Student: What is the target, and what does the binder look like at the start?

Tutor: The target is a formylglycine-generating enzyme family protein from a Dehalococcoidia bacterium, possibly just one domain of it. The binder is a nanobody, numbered here straight along its chain rather than by an antibody scheme.

Target sequence: MDALPQPDMVGLEGGVLLMGCERGRPDEQPVHRVEIAPFRVAVAPVINAQFEPFLATGHEAPRFWDDERFNAADQPVVGVSWFDAVAYCEWLAAETGVPYRLPTESEREYASLGGLVDADWPWPGERWQGHPVADRIAAADRPHPPPPECANGYGLRCMAENVHEWCFDWYHPDAYGDPGAGEREPAERARKVSRGGSWRHSVKFTRLTARASLAPERRYNDFGFRLYADA

Starting binder sequence: QVQLVESGGGSVQAGGSLRLSCAASGYDFKYYIMAWFRQAPGKGDERVAVIIPWAGPTNYADSVKGRFTISQDNAKNTVYLQMNSLKPEDTALYYCASRDMFSRKPDYYNWGQGTQVTVSS

Predicted complex (target, then binder):
Amino acid sequence: MDALPQPDMVGLEGGVLLMGCERGRPDEQPVHRVEIAPFRVAVAPVINAQFEPFLATGHEAPRFWDDERFNAADQPVVGVSWFDAVAYCEWLAAETGVPYRLPTESEREYASLGGLVDADWPWPGERWQGHPVADRIAAADRPHPPPPECANGYGLRCMAENVHEWCFDWYHPDAYGDPGAGEREPAERARKVSRGGSWRHSVKFTRLTARASLAPERRYNDFGFRLYADA
Amino acid sequence: QVQLVESGGGSVQAGGSLRLSCAASGYDFKYYIMAWFRQAPGKGDERVAVIIPWAGPTNYADSVKGRFTISQDNAKNTVYLQMNSLKPEDTALYYCASRDMFSRKPDYYNWGQGTQVTVSS
């Protein structure tokens, strides 16, 4: 059997994350310490070429698979629900022996910082205006192939733009004051955490610590995911 | 409490077929990854088939590919293993297991008691 396409991965050693932002929205507060175990993370979101072999198993195609705006081989896969993303991770893990999964929200934030401290974006400094990433997003009408020049200090591309990325956690607006909240399904309006920006949103609104969410069954044209793995 | 109950085992001649069932109770089956394992005498557990929910893929051990088919019926909370072209080497205790899609742990943590399959030459 031919080898399945797999992403380039970066091993991160982890450590203590100061998670959140006291300058941010209420759901980014309080800033708190999280211990991050070592893990691996893909350098880019899952692209259509990586997702396509999964469909041979009989899995339902992403919502926009037949739409030429969203189906180029090197574009991030979109129109995938949280369940589709988990099923892909489970399938790829079974086929390859690599323990692929979605991240915790804290792993995603840790990875997105790229070694920066108290940063709003994956590049140094506090300015987004005039940055090449902001200009690209302002012109975008679709997800783009993940360019290497957007990489953060860990070599991870697209951490604040391109497609929103599913995380494993349940979304709670008060999670940072409530240890373990992300493991508990909300009683009402249950949503999964998403992080990062998308081709539809200005980077102004997608700071590294900004939190978002979506109902897990939704299949939007700007939601994708990125592979993580246990160390 | 989640319970898994297997049925459909028995004795069969080589080349024959059996269909195993695993009935689940106590949870919404469609949110669980389901698997069939077998344990032959004096051997460790072998995961022979996996089915991932949401019209998800199936995966098989090489030893059973093309002969075994896993499927599920969400309305009945039941997973099936269709076993064709059975060989004496397929003789084992067969049991189903599950893990919650919402759990980050890869280990299966709900296990059935098993149903014996014996294949004679």

Student: Where does the binder sit?

Tutor: Mostly against target helices carrying F54, T57, F83, A87, E90, W91 and A94, with loop residues such as H59, T104 and F168 at the edges. In the starting model, binder I52 in CDR2 lies against target A87, E90 and W91, while W54 meets F83. In CDR3, binder F102 nestles among target W82, F83, W170 and K192, and R99 forms a salt bridge with E90. All of this, structures and outcomes alike, is computed by a prediction model and untested at the bench.

Student: Trial 1 takes CDR2. Suppose someone swapped in A55→S. Would that be an upgrade for binding?

Tutor: No, the prediction is more of a wash, so the starting design stays the running best. Binder A55 only grazes target G58, H59 and E60. Serine adds a small polar group, but its contacts are not modelled with confidence, so they can't explain much.

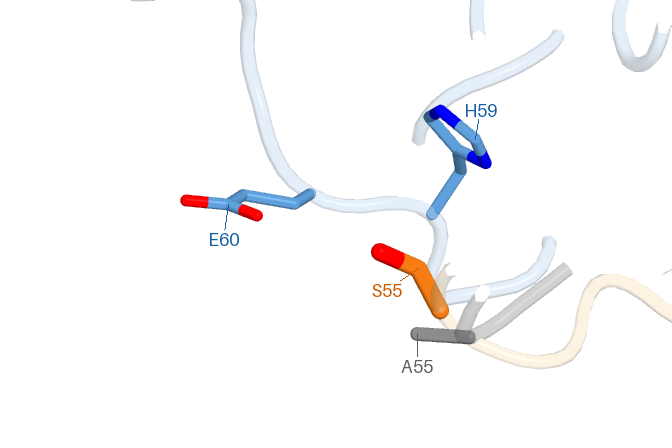
Close-up of A55→S near target H59 and E60, with the old side chain gray, the new one orange and the target's residues blue. These views use one predicted model apiece and draw its polar contacts as dashes; the discussion ignores those that don't recur across predictions.

Student: Trial 2 pairs P57→V in CDR2 with S103→E in CDR3. Relative to the running best, would P57→V + S103→E be expected to raise or lower binding to the target?

Tutor: Lower it, most likely, so neither mutation is kept. Binder P57 rests on target F54 and T57, and S103 lightly touches F168. The variant's own contacts are uncertain. One possible cost is placing glutamate's charge near the greasy ring of F168, but the pair can't be split, so valine may be at fault too.

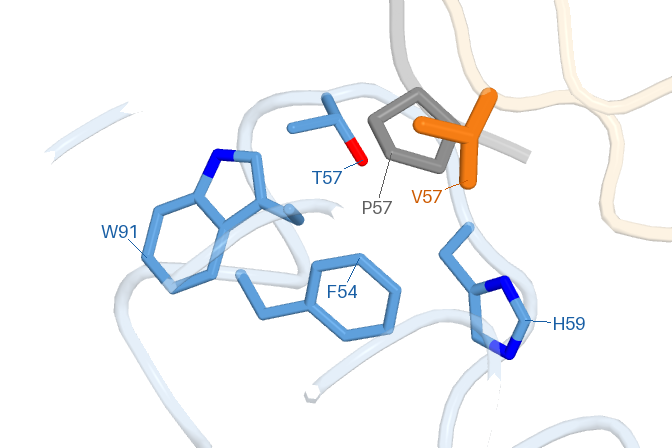
Close-up of P57→V, with target F54, T57, H59 and W91.

Student: Trial 3 combines A55→E in CDR2 with F102→Q in CDR3. How does A55→E + F102→Q change affinity for the target?

Tutor: It probably lowers it, and the running best is unchanged. Binder F102 starts out packed against target W82, F83, W170 and K192. Glutamine is polar and has no ring, so it is probably a poorer match for those aromatic neighbours. The new contacts are not confidently placed, though, and glutamate at 55 may share the blame.

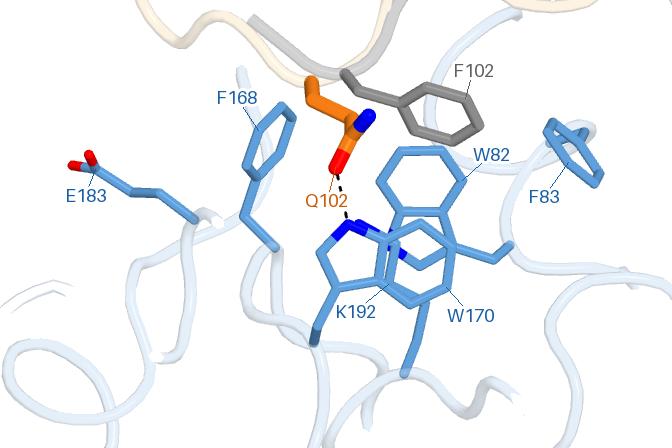
Close-up of F102→Q, with target W82, F83, F168, W170, E183 and K192.

Student: Trial 4 is a single mutation in CDR2. Were the binder to carry I52→K, how would it fare against the target relative to the running best?

Tutor: Likely worse than the running best, so I52 stays. That isoleucine packs on target A87, E90 and W91. Lysine could in principle be drawn to E90's negative charge, yet the prediction still falls. The likely reason is that a charged side chain suits the greasy surface of A87 and W91 less well. Lysine's actual position is uncertain.

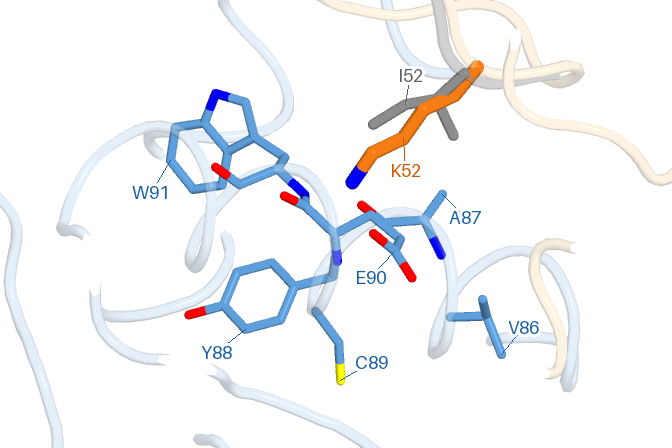
Close-up of I52→K, laid onto the earlier design's pose, with target V86, A87, Y88, C89, E90 and W91.

Student: Trial 5 changes three places: I33→P in CDR1, G56→L in CDR2 and R104→T in CDR3. Classify the I33→P + G56→L + R104→T variant as affinity-enhancing, affinity-reducing, or neutral toward the target.

Tutor: Affinity-reducing, by prediction, and none of the three is carried forward. Before the change, binder I33 packs on target E90, R104 packs on T104 and F168, and G56 has no steady contact. The variant's contacts can't be read reliably. Losing arginine's long side chain may matter, but so may either of the other changes.

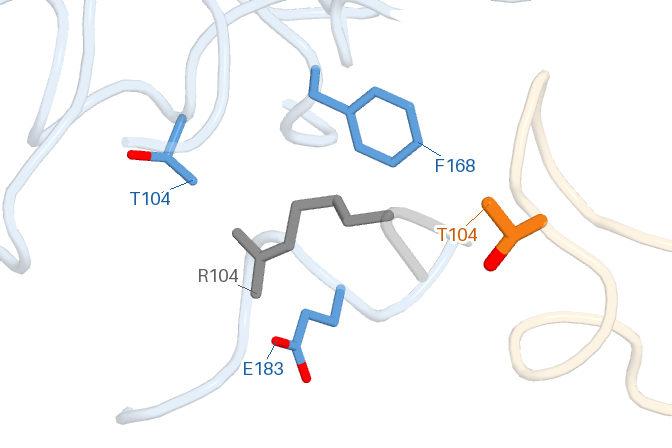
Close-up of R104→T, laid onto the earlier design's pose, with target T104, F168 and E183.

Student: Trial 6 has two CDR2 mutations. Suppose someone swapped in W54→I + N59→F. Would that be an upgrade for binding?

Tutor: Yes, a large upgrade by prediction, and this becomes the running best. Binder I54 still packs on target F83, as W54 did. At 59, asparagine touched A94 and hydrogen-bonded to E95; phenylalanine gives up that bond and packs on E90, W91 and A94. The larger, greasy ring probably suits W91 and A94 better, even though I52 loses its own contact with W91. The two mutations arrive together, so neither can claim the gain.

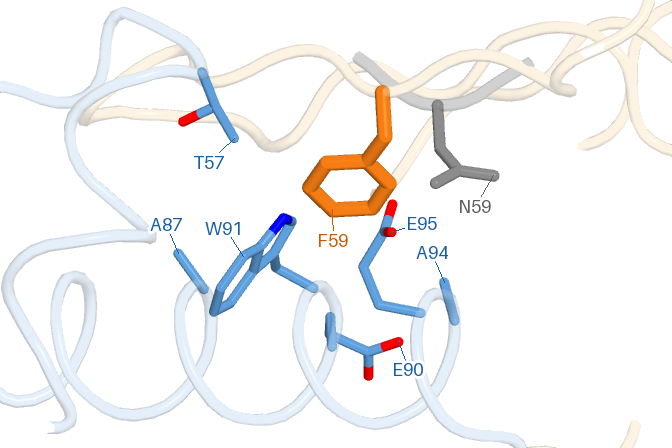
Close-up of N59→F, with target T57, A87, E90, W91, A94 and E95.

Student: Trial 7 returns to A55→S, now on the new running best. Relative to that design, would A55→S be expected to raise or lower binding to the target?

Tutor: Raise it, most likely, and S55 is carried forward. Binder A55 packs on target H59; serine keeps that contact and its side chain adds a hydrogen bond to the backbone of E60. That bond is a plausible source of the gain. The same mutation was predicted neutral in the starting design, so its value seems to depend on its surroundings.

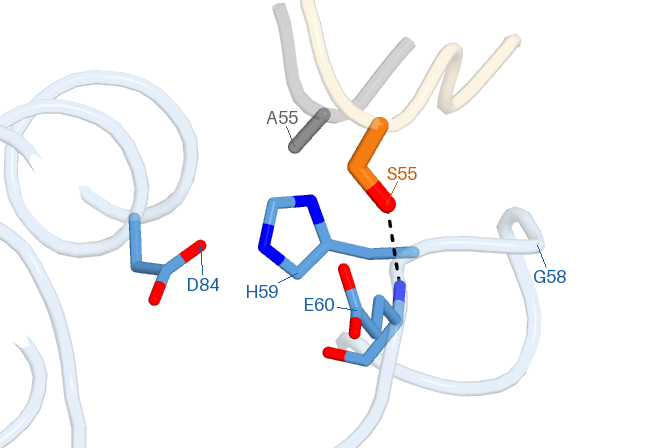
Close-up of A55→S, with target G58, H59, E60 and D84.

Student: Trial 8 joins Y31→V in CDR1 to M101→F in CDR3. How does Y31→V + M101→F change affinity for the target?

Tutor: It probably lowers it, and by a lot, so both original residues stay. Binder Y31 packs on target F83, and M101 packs on F83 and V86. Valine lacks tyrosine's ring and covers less of F83, which may hurt. Phenylalanine at 101 is also greasy, but bulkier. With no confident contacts for either newcomer, the loss can't be assigned to one of them.

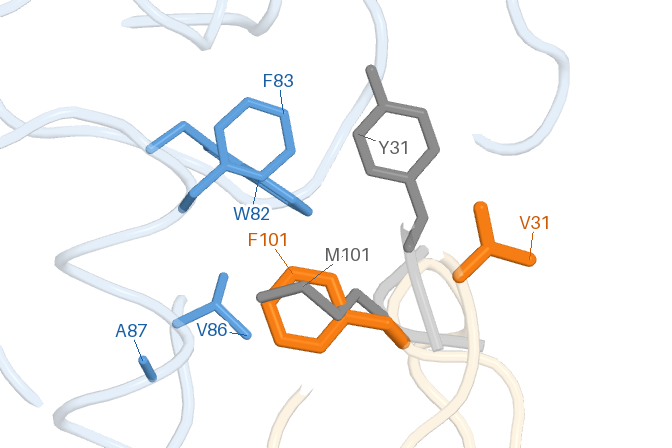
Close-up of Y31→V and M101→F, with target W82, F83, V86 and A87.

Student: Trial 9 puts P57→A in CDR2 alongside D107→N in CDR3. Were the binder to carry P57→A + D107→N, how would it fare against the target relative to the running best?

Tutor: Likely far better, so both mutations are carried forward. Binder P57 packs on target F54, T57 and H59; the smaller alanine keeps F54 and H59 but drops T57. Residue 107 has no steady target contact before or after. Nearby, binder Y108 gains a hydrogen bond to target E90, which may contribute. The contacts don't fully explain so large a gain, nor show which mutation drives it.

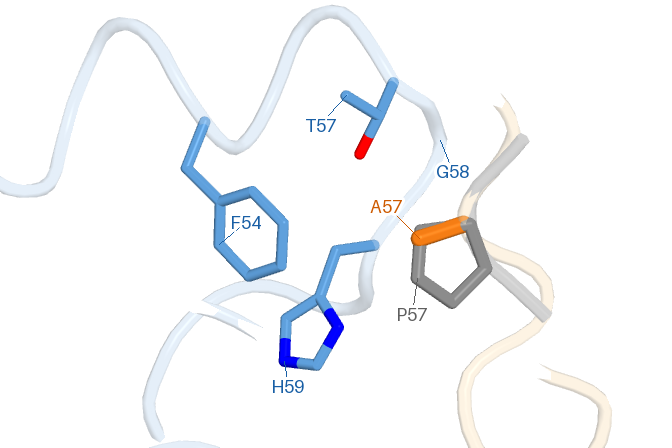
Close-up of P57→A, with target F54, T57, G58 and H59.

Student: Trial 10 tests a larger side chain at the same CDR2 position. Classify the A57→L variant as affinity-enhancing, affinity-reducing, or neutral toward the target.

Tutor: Affinity-reducing, and strongly so by prediction; A57 stays. Leucine actually touches more of the target, reaching F54, T57, H59 and A87. But binder S55 loses its hydrogen bond and packing with H59, and binder T58 loses a backbone-to-backbone hydrogen bond with target T57. The extra bulk probably disturbs those neighbours, costing more than its own contacts return.

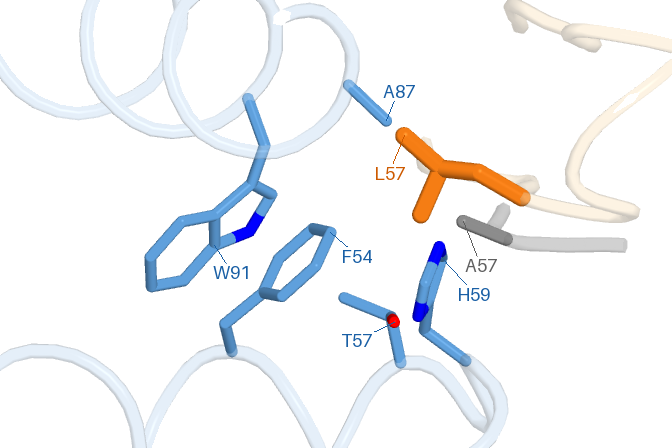
Close-up of A57→L, with target F54, T57, H59, A87 and W91.

Student: Trial 11 moves to CDR3. Suppose someone swapped in P106→R. Would that be an upgrade for binding?

Tutor: No, more of a wash by prediction, so P106 stays for now. The proline has no steady target contact. Arginine packs on target P99, and its side chain hydrogen-bonds to the backbone of Y100. Meanwhile, binder S55 stops packing on H59, which may offset the gain.

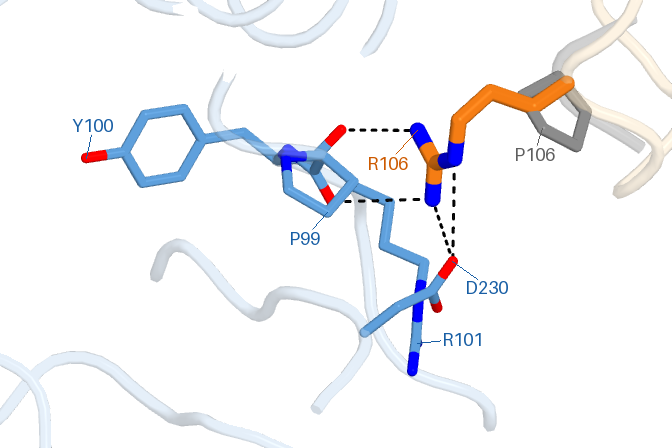
Close-up of P106→R, with target P99, Y100, R101 and D230.

Student: Trial 12 uses P106→R again, together with Y32→L in CDR1 and R104→Y in CDR3. Relative to the running best, would Y32→L + R104→Y + P106→R be expected to raise or lower binding to the target?

Tutor: Raise it, most likely, and all three are carried forward. Binder R104 packs on target T104 and F168 and has a salt bridge with E183. Tyrosine trades that bridge for packing on all three residues and a hydrogen bond to D169. R106 now forms a salt bridge with target D230, a natural pairing of opposite charges, though it also sits close to the like-charged R101. Position 32 has no steady target contact either way. Some CDR2 packing on H59 and E90 is lost, and the credit can't be divided among the three.

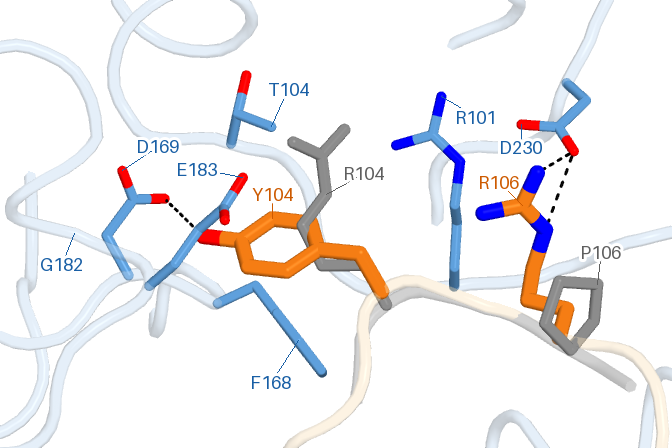
Close-up of R104→Y and P106→R, with target R101, T104, F168, D169, G182, E183 and D230.

Student: Trial 13 revisits CDR2. How does F59→L change affinity for the target?

Tutor: It probably lowers it, so F59 stays. Binder F59 packs on target T57, W91 and A94; leucine keeps W91 and A94 but loses T57, and I52 no longer packs on E90. Leucine is greasy too, so the missing ring and its reach are the likely cost.

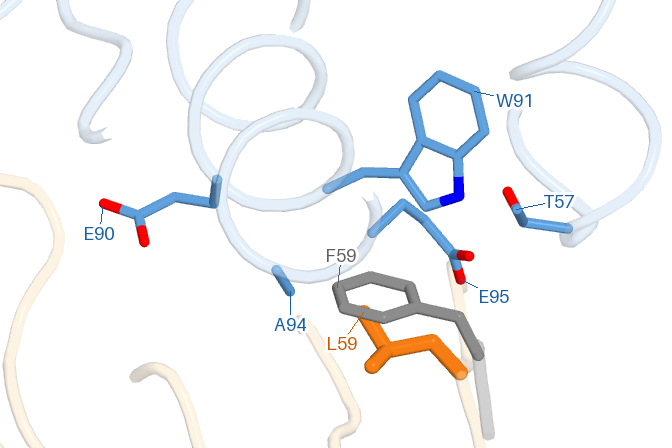
Close-up of F59→L, with target T57, E90, W91, A94 and E95.

Student: Trial 14 strips a CDR3 side chain away. Were the binder to carry Y104→G, how would it fare against the target relative to the running best?

Tutor: Likely on par, so the running best keeps Y104. The tyrosine's packing on target T104, F168 and E183 and its hydrogen bond to D169 all but vanish, leaving glycine a faint touch on F168. The contacts don't explain why so little changes; perhaps those at this edge simply contribute little.

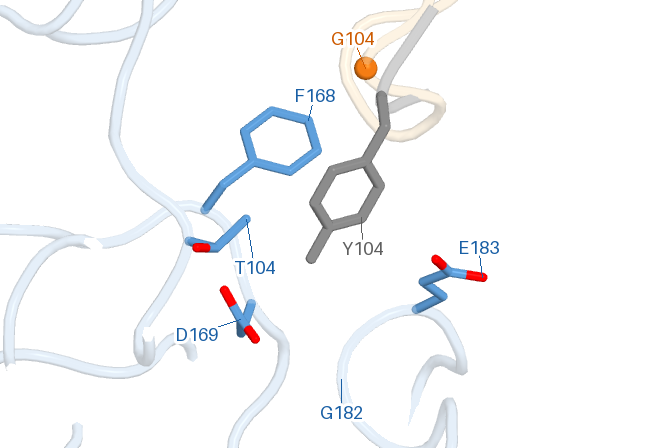
Close-up of Y104→G, with target T104, F168, D169, G182 and E183.

Student: Trial 15 is a subtle CDR2 change. Classify the I54→L variant as affinity-enhancing, affinity-reducing, or neutral toward the target.

Tutor: Neutral, by prediction, and I54 stays. Either side chain packs on target F83, and the two are alike in size and greasiness, which fits the result. Binder S55 regains packing on H59, with no clear benefit.

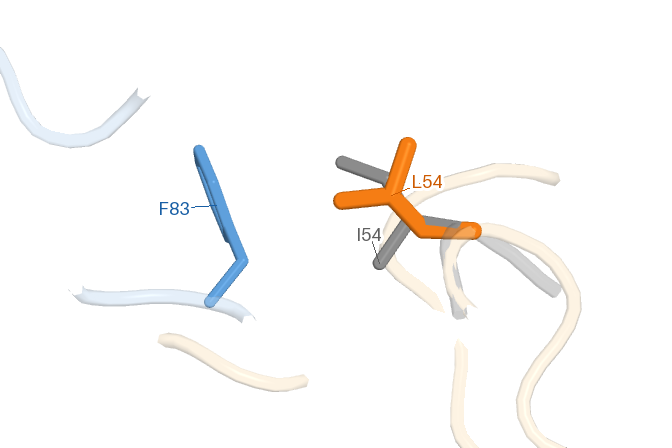
Close-up of I54→L, with target F83.

Student: Which design stands as the best overall?

Tutor: The one reached in trial 12. It differs from the start by Y32→L, W54→I, A55→S, P57→A, N59→F, R104→Y, P106→R and D107→N, and is predicted to bind far better than the starting design.

Final binder sequence: QVQLVESGGGSVQAGGSLRLSCAASGYDFKYLIMAWFRQAPGKGDERVAVIIPISGATFYADSVKGRFTISQDNAKNTVYLQMNSLKPEDTALYYCASRDMFSYKRNYYNWGQGTQVTVSS

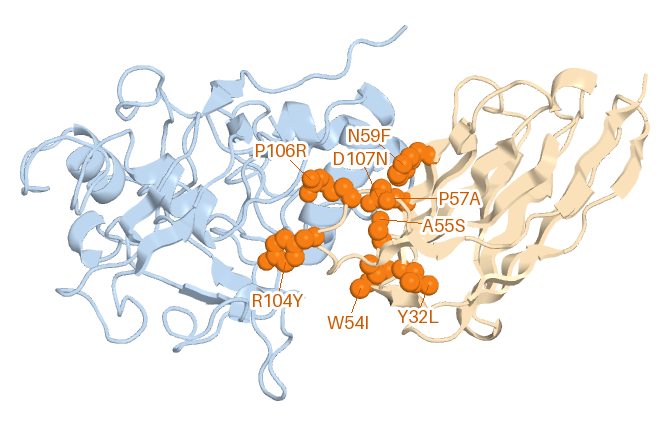
The whole final complex, target pale blue and binder pale orange, with the side chains that differ from the start as orange spheres.

Student: So what does this target want from a binder?

Tutor: The predictions favor a greasy CDR2 face against the target's helices. Position 52 should stay greasy beside A87, since lysine is predicted to hurt. Position 59 favors phenylalanine by W91 and A94: leucine alone does worse, though phenylalanine's own arrival came paired with W54→I. Position 54 accepts isoleucine or leucine against F83.

Beside them, small residues look best. Alanine suits 57, where leucine is strongly disfavored, though alanine's gain came along with D107→N. Serine at 55 helps in the improved design but not in the original one.

In CDR1 and CDR3, the safer course is to keep Y31 and M101 against F83, and F102 in its aromatic pocket. Their replacements were tested only in combinations, so that advice is less certain. R99 pairs sensibly with E90 but was never varied.

At the edge, position 104 seems forgiving, at least in the final design, and R106 offers a charge partner for D230 without a proven benefit of its own. What to avoid, then, is charge on the greasy helix surface and bulk at 57. More contacts alone are no guarantee: A57→L gains some and is still predicted to bind far worse.